Side-chain swaps in a minibinder directed at Snaclec 3

Target, Snaclec 3 from Sistrurus catenatus edwardsii: DCPSGWSSYEGHCYKPFNEPKNWDDAERFCLEQAKGGHLVSIESSEEADFVAQLVANNVRRGISYIWIGLRVQGEEKQCSTKWSDGSSVNYENWIEALSKTCLGLEQDTNHKWVNIYCGEINPFVCKA

Starting design, a minibinder of 64 residues: SADREFTRKLILMVVARLGSVEPEELKEAFELREKAKGYSPEERKQAMEEFVEEIARRRAAAAQ

Predicted starting complex, target first:
């Protein structure tokens, strides 16, 4: 059974937190809240629907983004700086692209998954 | 696992290219993961690239 205030789905426990944090602080917070806790991972479309519903029911509509447990890792950053012809990506676009390496749900677009600057503070969903 | 890594990479490729993944596209990504379980590494790479191009084509068509 899930802790008080957490929702149960398919053998896991989920809780949205409205206190905004950057991606790294949110991930650490989830680890502190529950044994095995992390920012929510989503392994199926049915789980994605459940999480979207949980967010819709628990996060204020004016909030634009909610963190989920997906980000670009170091090796992907190294591989993303060149066009297929070997030329470098435009420097300003490259810097911006690398700064948006964490993913969240965008409320205004029916919970599309979007890339966001990892330092931005947002509500988030923990899964355990 | 290889299945979680496939889906993670695919989603990141779509987001890097197109800025977002819609719920219907996410469902298709999970379906491709299942089809790709028997694929060679080269076949997986090709399938991922084709998926991203197909999503790009659909969005371009819808914008017209």
């Amino acid at each position: 059974d899930c802790p008080s205030g957490w929702s149960s789905y398919e053998g896991h426990c989920y809780k949205p937190f409205n206190e905004p944090k950057n991606w790294d602080d949110a991930e650490r917070f989830c680890l502190e809240q529950a044994k095995g806790g992390h920012l929510v991972s989503i392994e199926s479309s049915e789980e994605a629907d459940f999480v979207a519903q949980l967010v819709a029911n628990n996060v204020r509509r004016g909030i634009s983004y909610i963190w989920i447990g997906l980000r670009v890792q170091g090796e992907e950053k190294q591989c993303s700086t060149k066009w297929s012809d070997g030329s470098s990506v435009n420097y300003e676009n490259w810097i911006e692209a690398l700064s948006k390496t964490c993913l969240g749900l965008e409320q205004d677009t029916n919970h599309k998954w979007v890339n966001i600057y990892c330092g931005e503070i947002n509500p988030f969903v923990c899964k355990a | 696992s290889a299945d979680r890594e496939f889906t993670r990479k695919l989603i990141l490729m779509v987001v890097a290219r197109l800025g977002s993944v819609e719920p219907e596209e996410l469902k298709e990504a999970f379906e491709l993961r299942e089809k790709a379980k028997g694929y060679s590494p080269e076949e997986r790479k090709q399938a991922m690239e084709e998926f991203v191009e197909e999503i790009a084509r659909r969005r371009a068509a819808a914008a017209q």

The site on the target spans the stretch from Ile42 to Ser45, the region from Leu70 to Ser80, and strand residues including Leu103 and Lys112 to Asn115. In the starting design, the binder's first helix lies against target Leu70, Val72 and Trp113, the loop after it runs beside target Lys112 and Trp113, and the second helix covers target Ile42 to Ser45. All structures and binding outcomes described here are computational predictions, not measurements. Each round makes one or more swaps in the template, the best design up to that point, and is judged against it.

Round 1 makes p.Ile11Tyr in the first helix, and the variant is expected to be a much weaker binder. In the template, Ile11 rests against target Leu70 and Trp113, whereas with tyrosine the binder cannot be placed reliably. A likely reading is that this hydrophobic spot has no room for a large ring tipped with a hydroxyl.

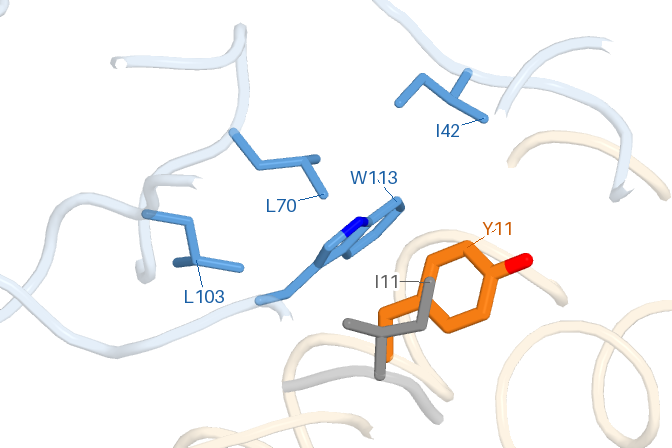
The p.Ile11Tyr swap, with the old side chain in gray, the new one in orange, and target Ile42, Leu70, Leu103 and Trp113 in blue. Each close-up shows one of several predicted models, with close polar atoms joined by dashes; a bond that most other predictions lack is treated as absent in the text.

Round 2 combines p.Val21Glu, p.Glu22Gln and p.Leu26Ala, which together are predicted to impair binding severely. In the template's loop, Val21 makes a backbone-to-backbone hydrogen bond with target Trp113 and Glu22 forms a salt bridge with target Lys112, while Leu26 of the second helix leans on the same tryptophan. The variant has no dependable binding geometry. Losing nonpolar cover around the tryptophan and losing the charge pair could both contribute.

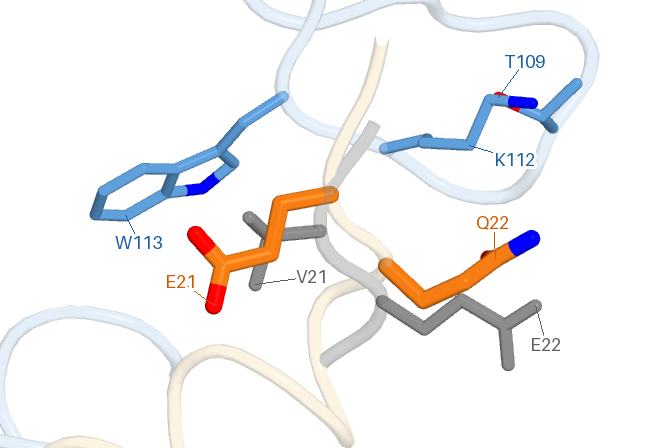
The p.Val21Glu and p.Glu22Gln swaps beside target Thr109, Lys112 and Trp113.

Round 3 introduces p.Ala16Leu in the first helix, and the design ranks far higher. Ala16 has no consistent contact with the target, but leucine reaches target Val72. Nearby, binder Leu12 gains a contact with target Leu70, and binder Val15 with target Val114. The longer aliphatic side chain appears to extend the helix's hydrophobic face and help seat its neighbors. This variant becomes the template.

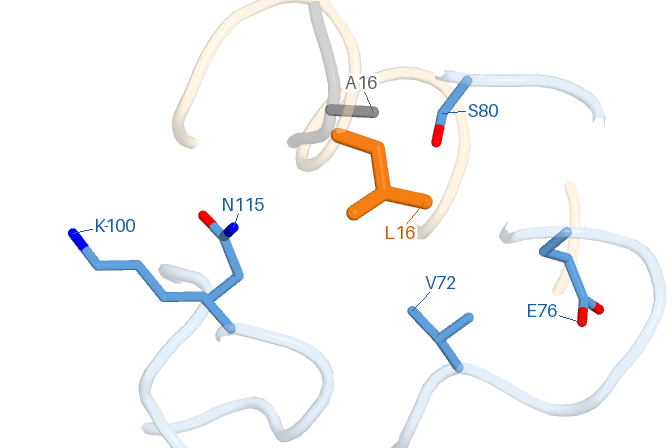
The p.Ala16Leu swap among target Val72, Glu76, Ser80, Lys100 and Asn115.

In round 4, p.Leu16Glu gives a much poorer predicted binder. Where leucine sits against target Val72, glutamate only grazes target Val72, Lys77 and Asn115. Binder Arg8 also loses its hydrogen bond to the backbone of target Arg71 and its salt bridge with target Glu76, and binder Leu12 parts from that glutamate. A carboxylate is a poor partner for valine, which supports the idea that position 16 works through nonpolar contact.

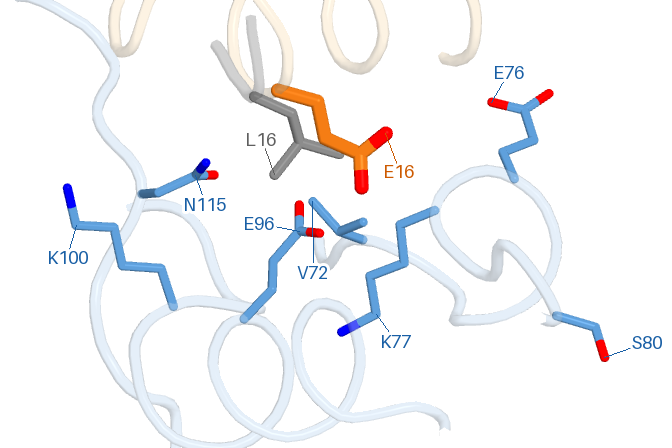
The p.Leu16Glu swap with nearby target residues, including Val72, Glu76, Lys77 and Asn115.

Round 5 brings together p.Val15Lys, p.Val21Ile and p.Phe30Ile, a set computed to be highly unfavorable. In the template, Val15 touches target Leu103, Val114 and Asn115, Val21 bonds to the backbone of target Trp113, and Phe30 spreads over target Ile42 to Ser45. No trustworthy complex emerges for the variant. A charge on a largely nonpolar patch and the loss of a broad ring are plausible causes, though the swaps are not separated here.

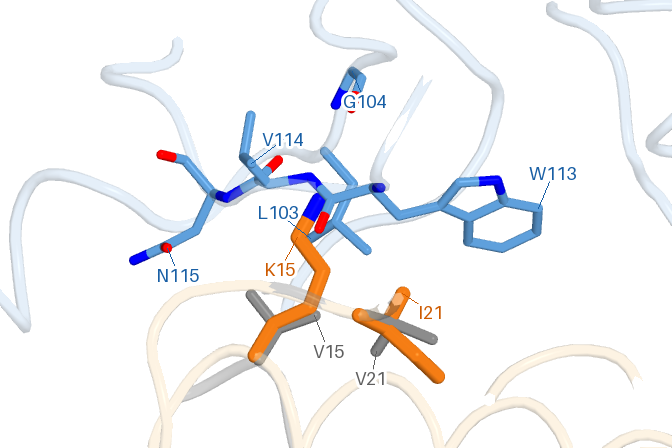
The p.Val15Lys and p.Val21Ile swaps, laid onto the template's pose, near target Leu103, Trp113, Val114 and Asn115.

With p.Ile11Leu, p.Leu16Tyr and p.Val21Leu, the round 6 design ranks far lower. Binder Leu11 keeps the contact with target Trp113 but not the one with Leu70, and binder Leu12 loses target Glu76. The other swaps add contacts: Tyr16 reaches target Ala97 as well as Val72, and Leu21 lies against target Trp113 while keeping the backbone bond. Additional contacts thus do not guarantee a better prediction, and side-chain shape may matter more.

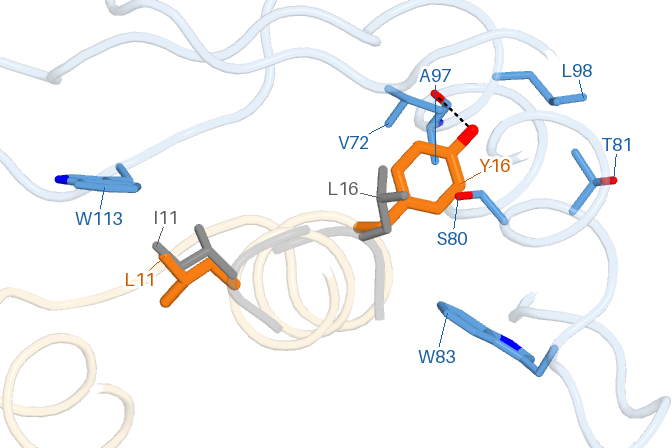
The p.Leu16Tyr and p.Ile11Leu swaps with target residues including Val72, Ala97 and Trp113.

Round 7 places p.Val21Trp in the loop and is predicted to impair binding greatly. The template's backbone hydrogen bond from Val21 to target Trp113 gives way to a complex too uncertain to interpret. Tryptophan has the same backbone groups as valine, so its bulk is the probable obstacle, perhaps keeping the loop from approaching the target strand.

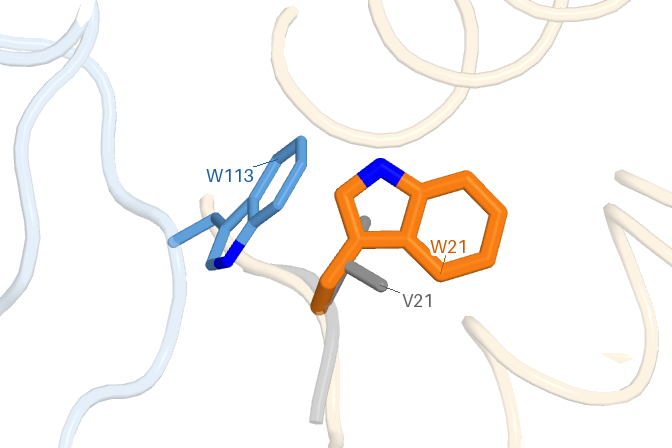
The p.Val21Trp swap next to target Trp113.

Round 8 makes p.Arg4Asn, p.Gly19Ser and p.Phe30Ser, and a much weaker binder is expected. Ser30 holds none of the phenylalanine's contacts with target Ile42 to Ser45, and Asn4 only brushes target Glu43, on which the arginine rests. Loop position 19 stays at the margin of target Trp113 to Asn115. Binder Ile11, Val15 and Lys27 also lose target Leu70, Val114 and Ser45, respectively. Removal of the ring is the most visible change, but its share of the outcome is unknown.

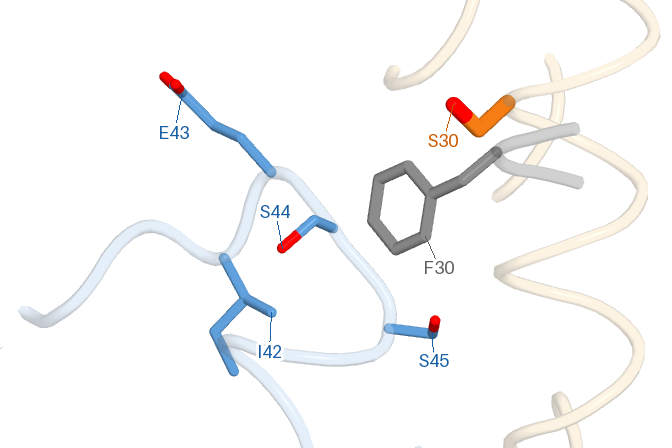
The p.Phe30Ser swap opposite target Ile42, Glu43, Ser44 and Ser45.

The swap in round 9, p.Leu12Asn, is computed to be strongly unfavorable. From the first helix, Leu12 contacts target Leu70, Arg71, Val72, Glu76 and Leu103, and asparagine retains only Val72 and Glu76. Binder Arg8 loses its bond to the backbone of target Arg71 and binder Val15 loses target Val114, although binder Pro23 gains target Lys112. A small polar amide seems unable to replace leucine against the target's own leucines.

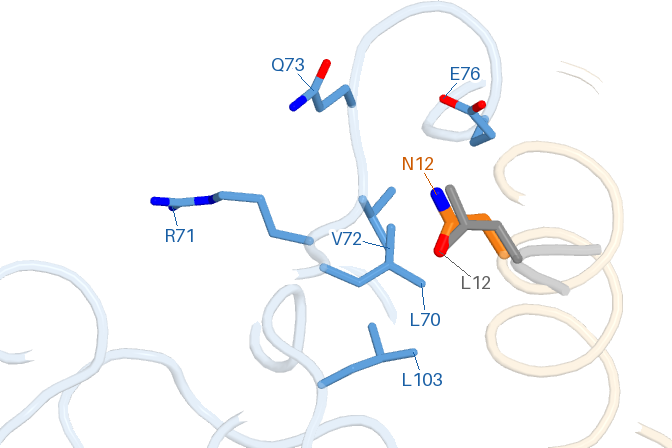
The p.Leu12Asn swap amid target Leu70, Arg71, Val72, Gln73, Glu76 and Leu103.

Round 10 tries p.Arg4Trp near the start of the first helix, and the variant ranks lower. Arginine lies against target Glu43, while tryptophan touches both Glu43 and Ile42, so the contacts alone do not explain the decline. One possibility is that a positive charge suits the neighborhood of this glutamate better than a neutral ring does.

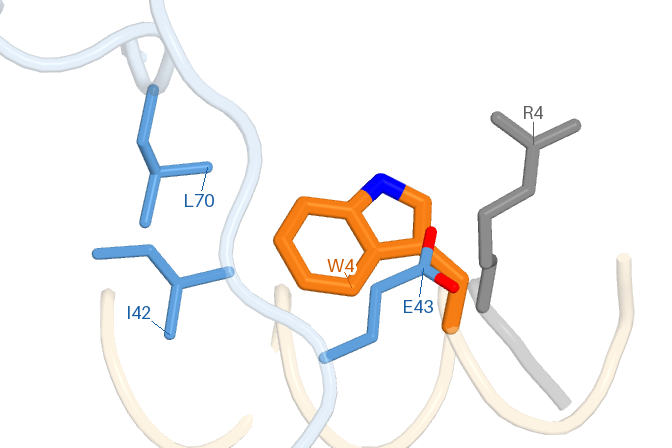
The p.Arg4Trp swap near target Ile42, Glu43 and Leu70.

In round 11, p.Arg4Ser, p.Ile11Pro and p.Leu12Phe yield a far poorer predicted binder. Binder positions 4 and 11 let go of the target, and Phe12 keeps only target Leu70 of the leucine's partners while adding Trp113. The binder shifts, so that its Val15 meets target Trp113 and its Gly19 makes a backbone bond with target Asn115, but its Arg8 loses target Leu70, Arg71 and Glu76. Proline, which lacks the amide hydrogen a helix uses, may distort the helix, and the larger ring may displace it.

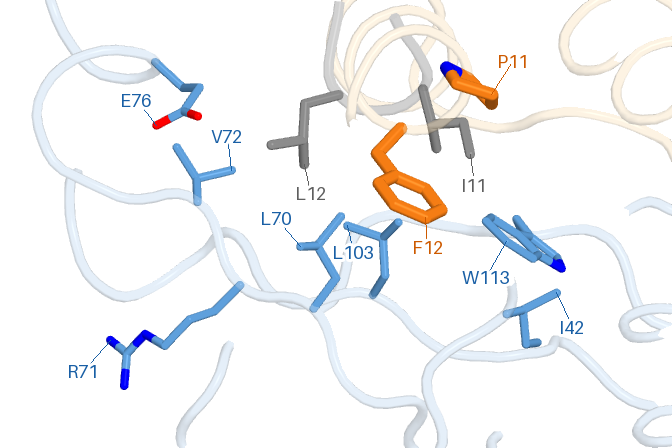
The p.Leu12Phe and p.Ile11Pro swaps with target residues including Leu70, Val72, Leu103 and Trp113.

Round 12 applies p.Ser20Phe, p.Glu22Val and p.Lys27Thr, and the result ranks far below the template. Before the swaps, binder Ser20 and Glu22 both touch target Lys112, the latter with a salt bridge, and binder Lys27 touches target Ser45. Afterward the binder finds no convincing placement. Nonpolar side chains may be ill suited to the surroundings of the target lysine, but no single swap can be blamed.

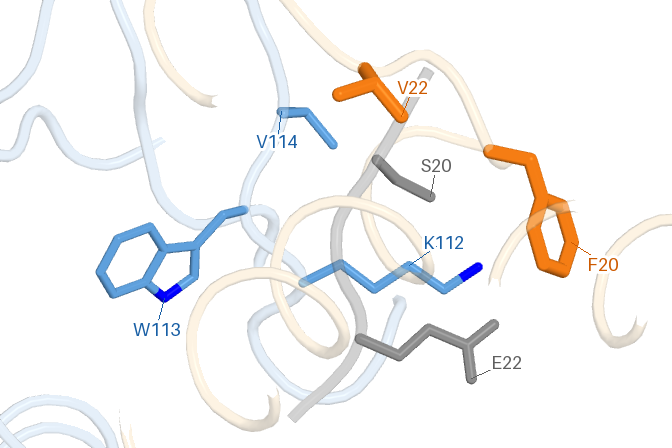
The p.Ser20Phe and p.Glu22Val swaps, laid onto the template's pose, beside target Lys112, Trp113 and Val114.

Round 13 joins p.Ile11Ala, p.Glu22Gln and p.Lys27Ser, which are predicted to impair binding sharply. Ala11 still touches target Trp113 but no longer Leu70, and Gln22 stays against target Lys112 without the salt bridge. Ser27 hydrogen bonds to target Ser45, where lysine simply rests. Elsewhere, binder Val15 gains target Trp113 and binder Arg8 loses its bond to target Arg71. The new contacts apparently fail to offset the lost packing and polar interactions.

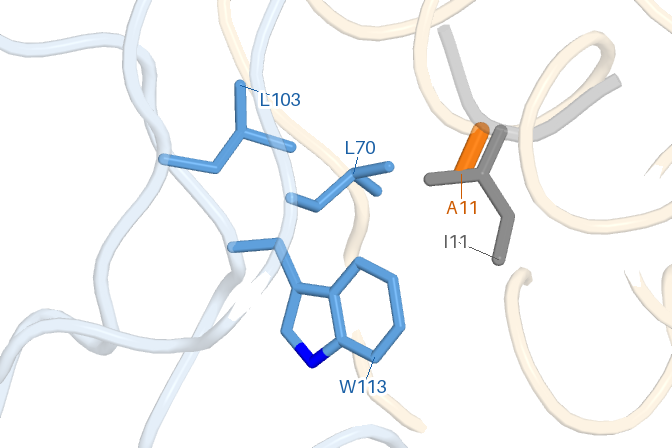
The p.Ile11Ala swap facing target Leu70, Leu103 and Trp113.

Round 14 makes p.Val21Ile, p.Glu34Asp and p.Glu53Ala, and this design is expected to be a stronger binder. Ile21 preserves the backbone bond with target Trp113 and now also presses against that residue, although binder Glu22 loses its salt bridge with target Lys112. Binder positions 34 and 53, in the second and third helices, have no consistent target contact before or after. Isoleucine's extra carbon is an appealing explanation, but it is not tested alone, and it does not rescue the round 5 combination. All three swaps pass into the new template.

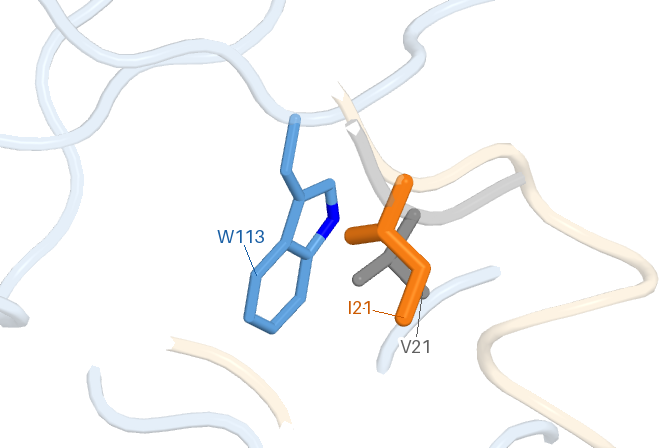
The p.Val21Ile swap alongside target Trp113.

In round 15, p.Met48Arg leaves predicted binding essentially unchanged. Neither methionine nor arginine at this position in the binder's third helix engages the target, which probably explains why so different a side chain is tolerated. The template keeps methionine.

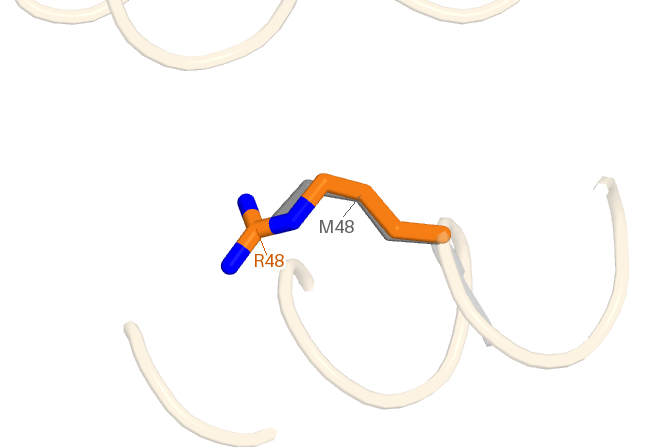
The p.Met48Arg swap, with no target residue close enough to be drawn.

Round 16 tests p.Glu5Asn in the first helix and ranks about level with the template. Binder Glu5 sits close to the like charge of target Glu76, whereas asparagine makes no lasting contact. Any repulsion between the glutamates therefore seems to cost little, and the swap is not retained.

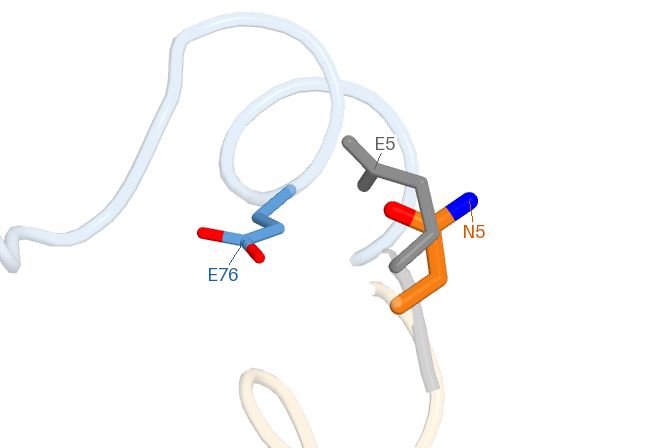
The p.Glu5Asn swap near target Glu76.

The round 17 set, p.Arg17Met, p.Ile21Val and p.Glu22Arg, is computed to be unfavorable. In the first helix, Arg17 hydrogen bonds to the backbone of target Cys79, and methionine trades this for contact with target Trp83. Val21 keeps its backbone bond but gives up the packing against target Trp113, and Arg22 brings a positive charge next to target Lys112. Any of these could outweigh the contact that binder Leu16 gains with target Ala97.

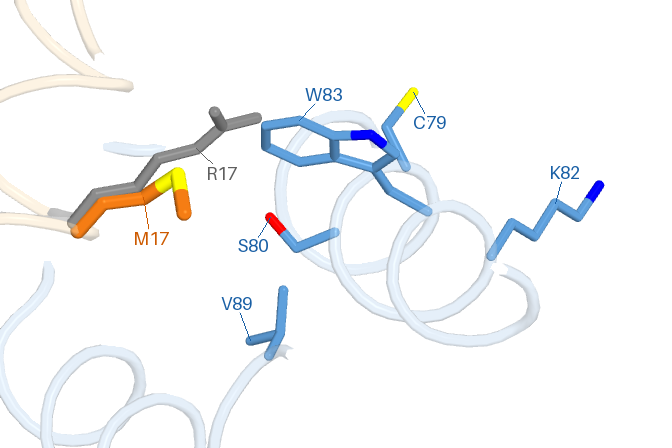
The p.Arg17Met swap among target Cys79, Ser80, Lys82, Trp83 and Val89.

Round 18 makes p.Leu16Ala, p.Ile21Val and p.Ala29Leu, giving a much poorer predicted binder. Leu16 in the template contacts target Val72, Ser80 and Asn115, while alanine only skims Asn115. Val21 again retains just the backbone bond to target Trp113, position 29 in the second helix stays off the interface, and binder Glu22 recovers its salt bridge with target Lys112. Given round 3, the loss of Leu16 probably accounts for much of the drop.

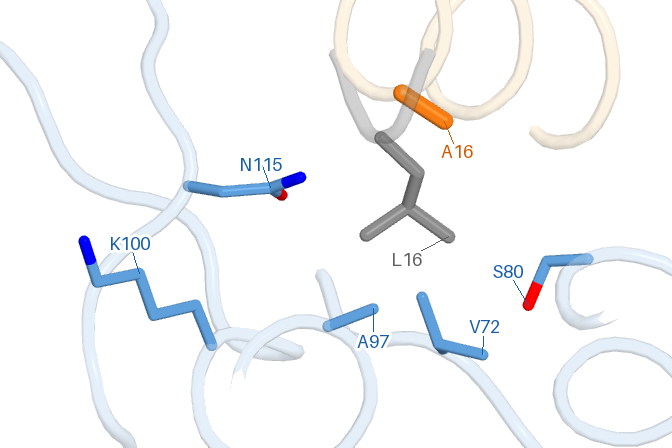
The p.Leu16Ala swap with target Val72, Ser80, Ala97, Lys100 and Asn115.

The best design overall is the one from round 14, carrying p.Ala16Leu, p.Val21Ile, p.Glu34Asp and p.Glu53Ala. It ranks far higher than the starting design, and its interface is predicted with confidence.

Final design: SADREFTRKLILMVVLRLGSIEPEELKEAFELRDKAKGYSPEERKQAMEEFVAEIARRRAAAAQ

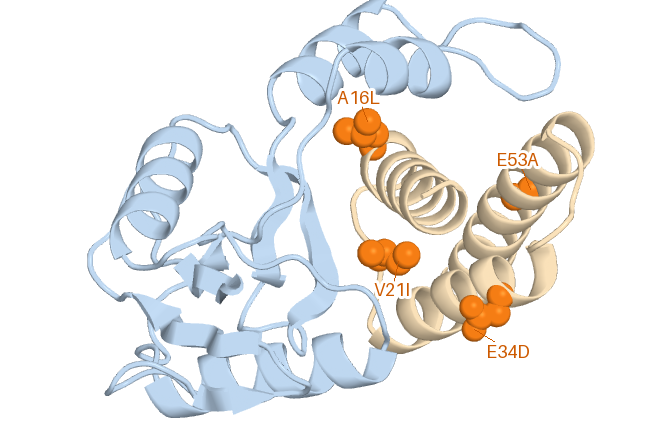
The whole final complex, with the target in pale blue, the binder in pale orange and the side chains that differ from the start as orange spheres.

Against this target, the predictions favor an aliphatic face on the binder's first helix: Ile11 against target Leu70 and Trp113, Leu12 against target Leu70, Val72 and Leu103, Val15 against target Leu103, Val114 and Asn115, and Leu16 against target Val72. Single swaps give the clearest evidence, preferring isoleucine to tyrosine at 11, leucine to asparagine at 12, and leucine to alanine or glutamate at 16. In the loop, they favor a modestly sized branched residue at 21 whose backbone pairs with target Trp113, with isoleucine present in the best design.

Around this core, the predictions prefer binder Arg4 to tryptophan beside target Glu43. Support for binder Phe30 over target Ile42 to Ser45, binder Arg17 at the backbone of target Cys79, and polar or acidic residues at binder positions 20 and 22 beside target Lys112 comes only from combined swaps. Binder Arg8 pairs with target Glu76 but is never varied, while the swaps at binder positions 5 and 48 make little difference. What the predictions disfavor is charge or polarity on the hydrophobic face, large rings at positions 11 and 21 and, less certainly, proline in the first helix or the trimming of side chains that already reach the target.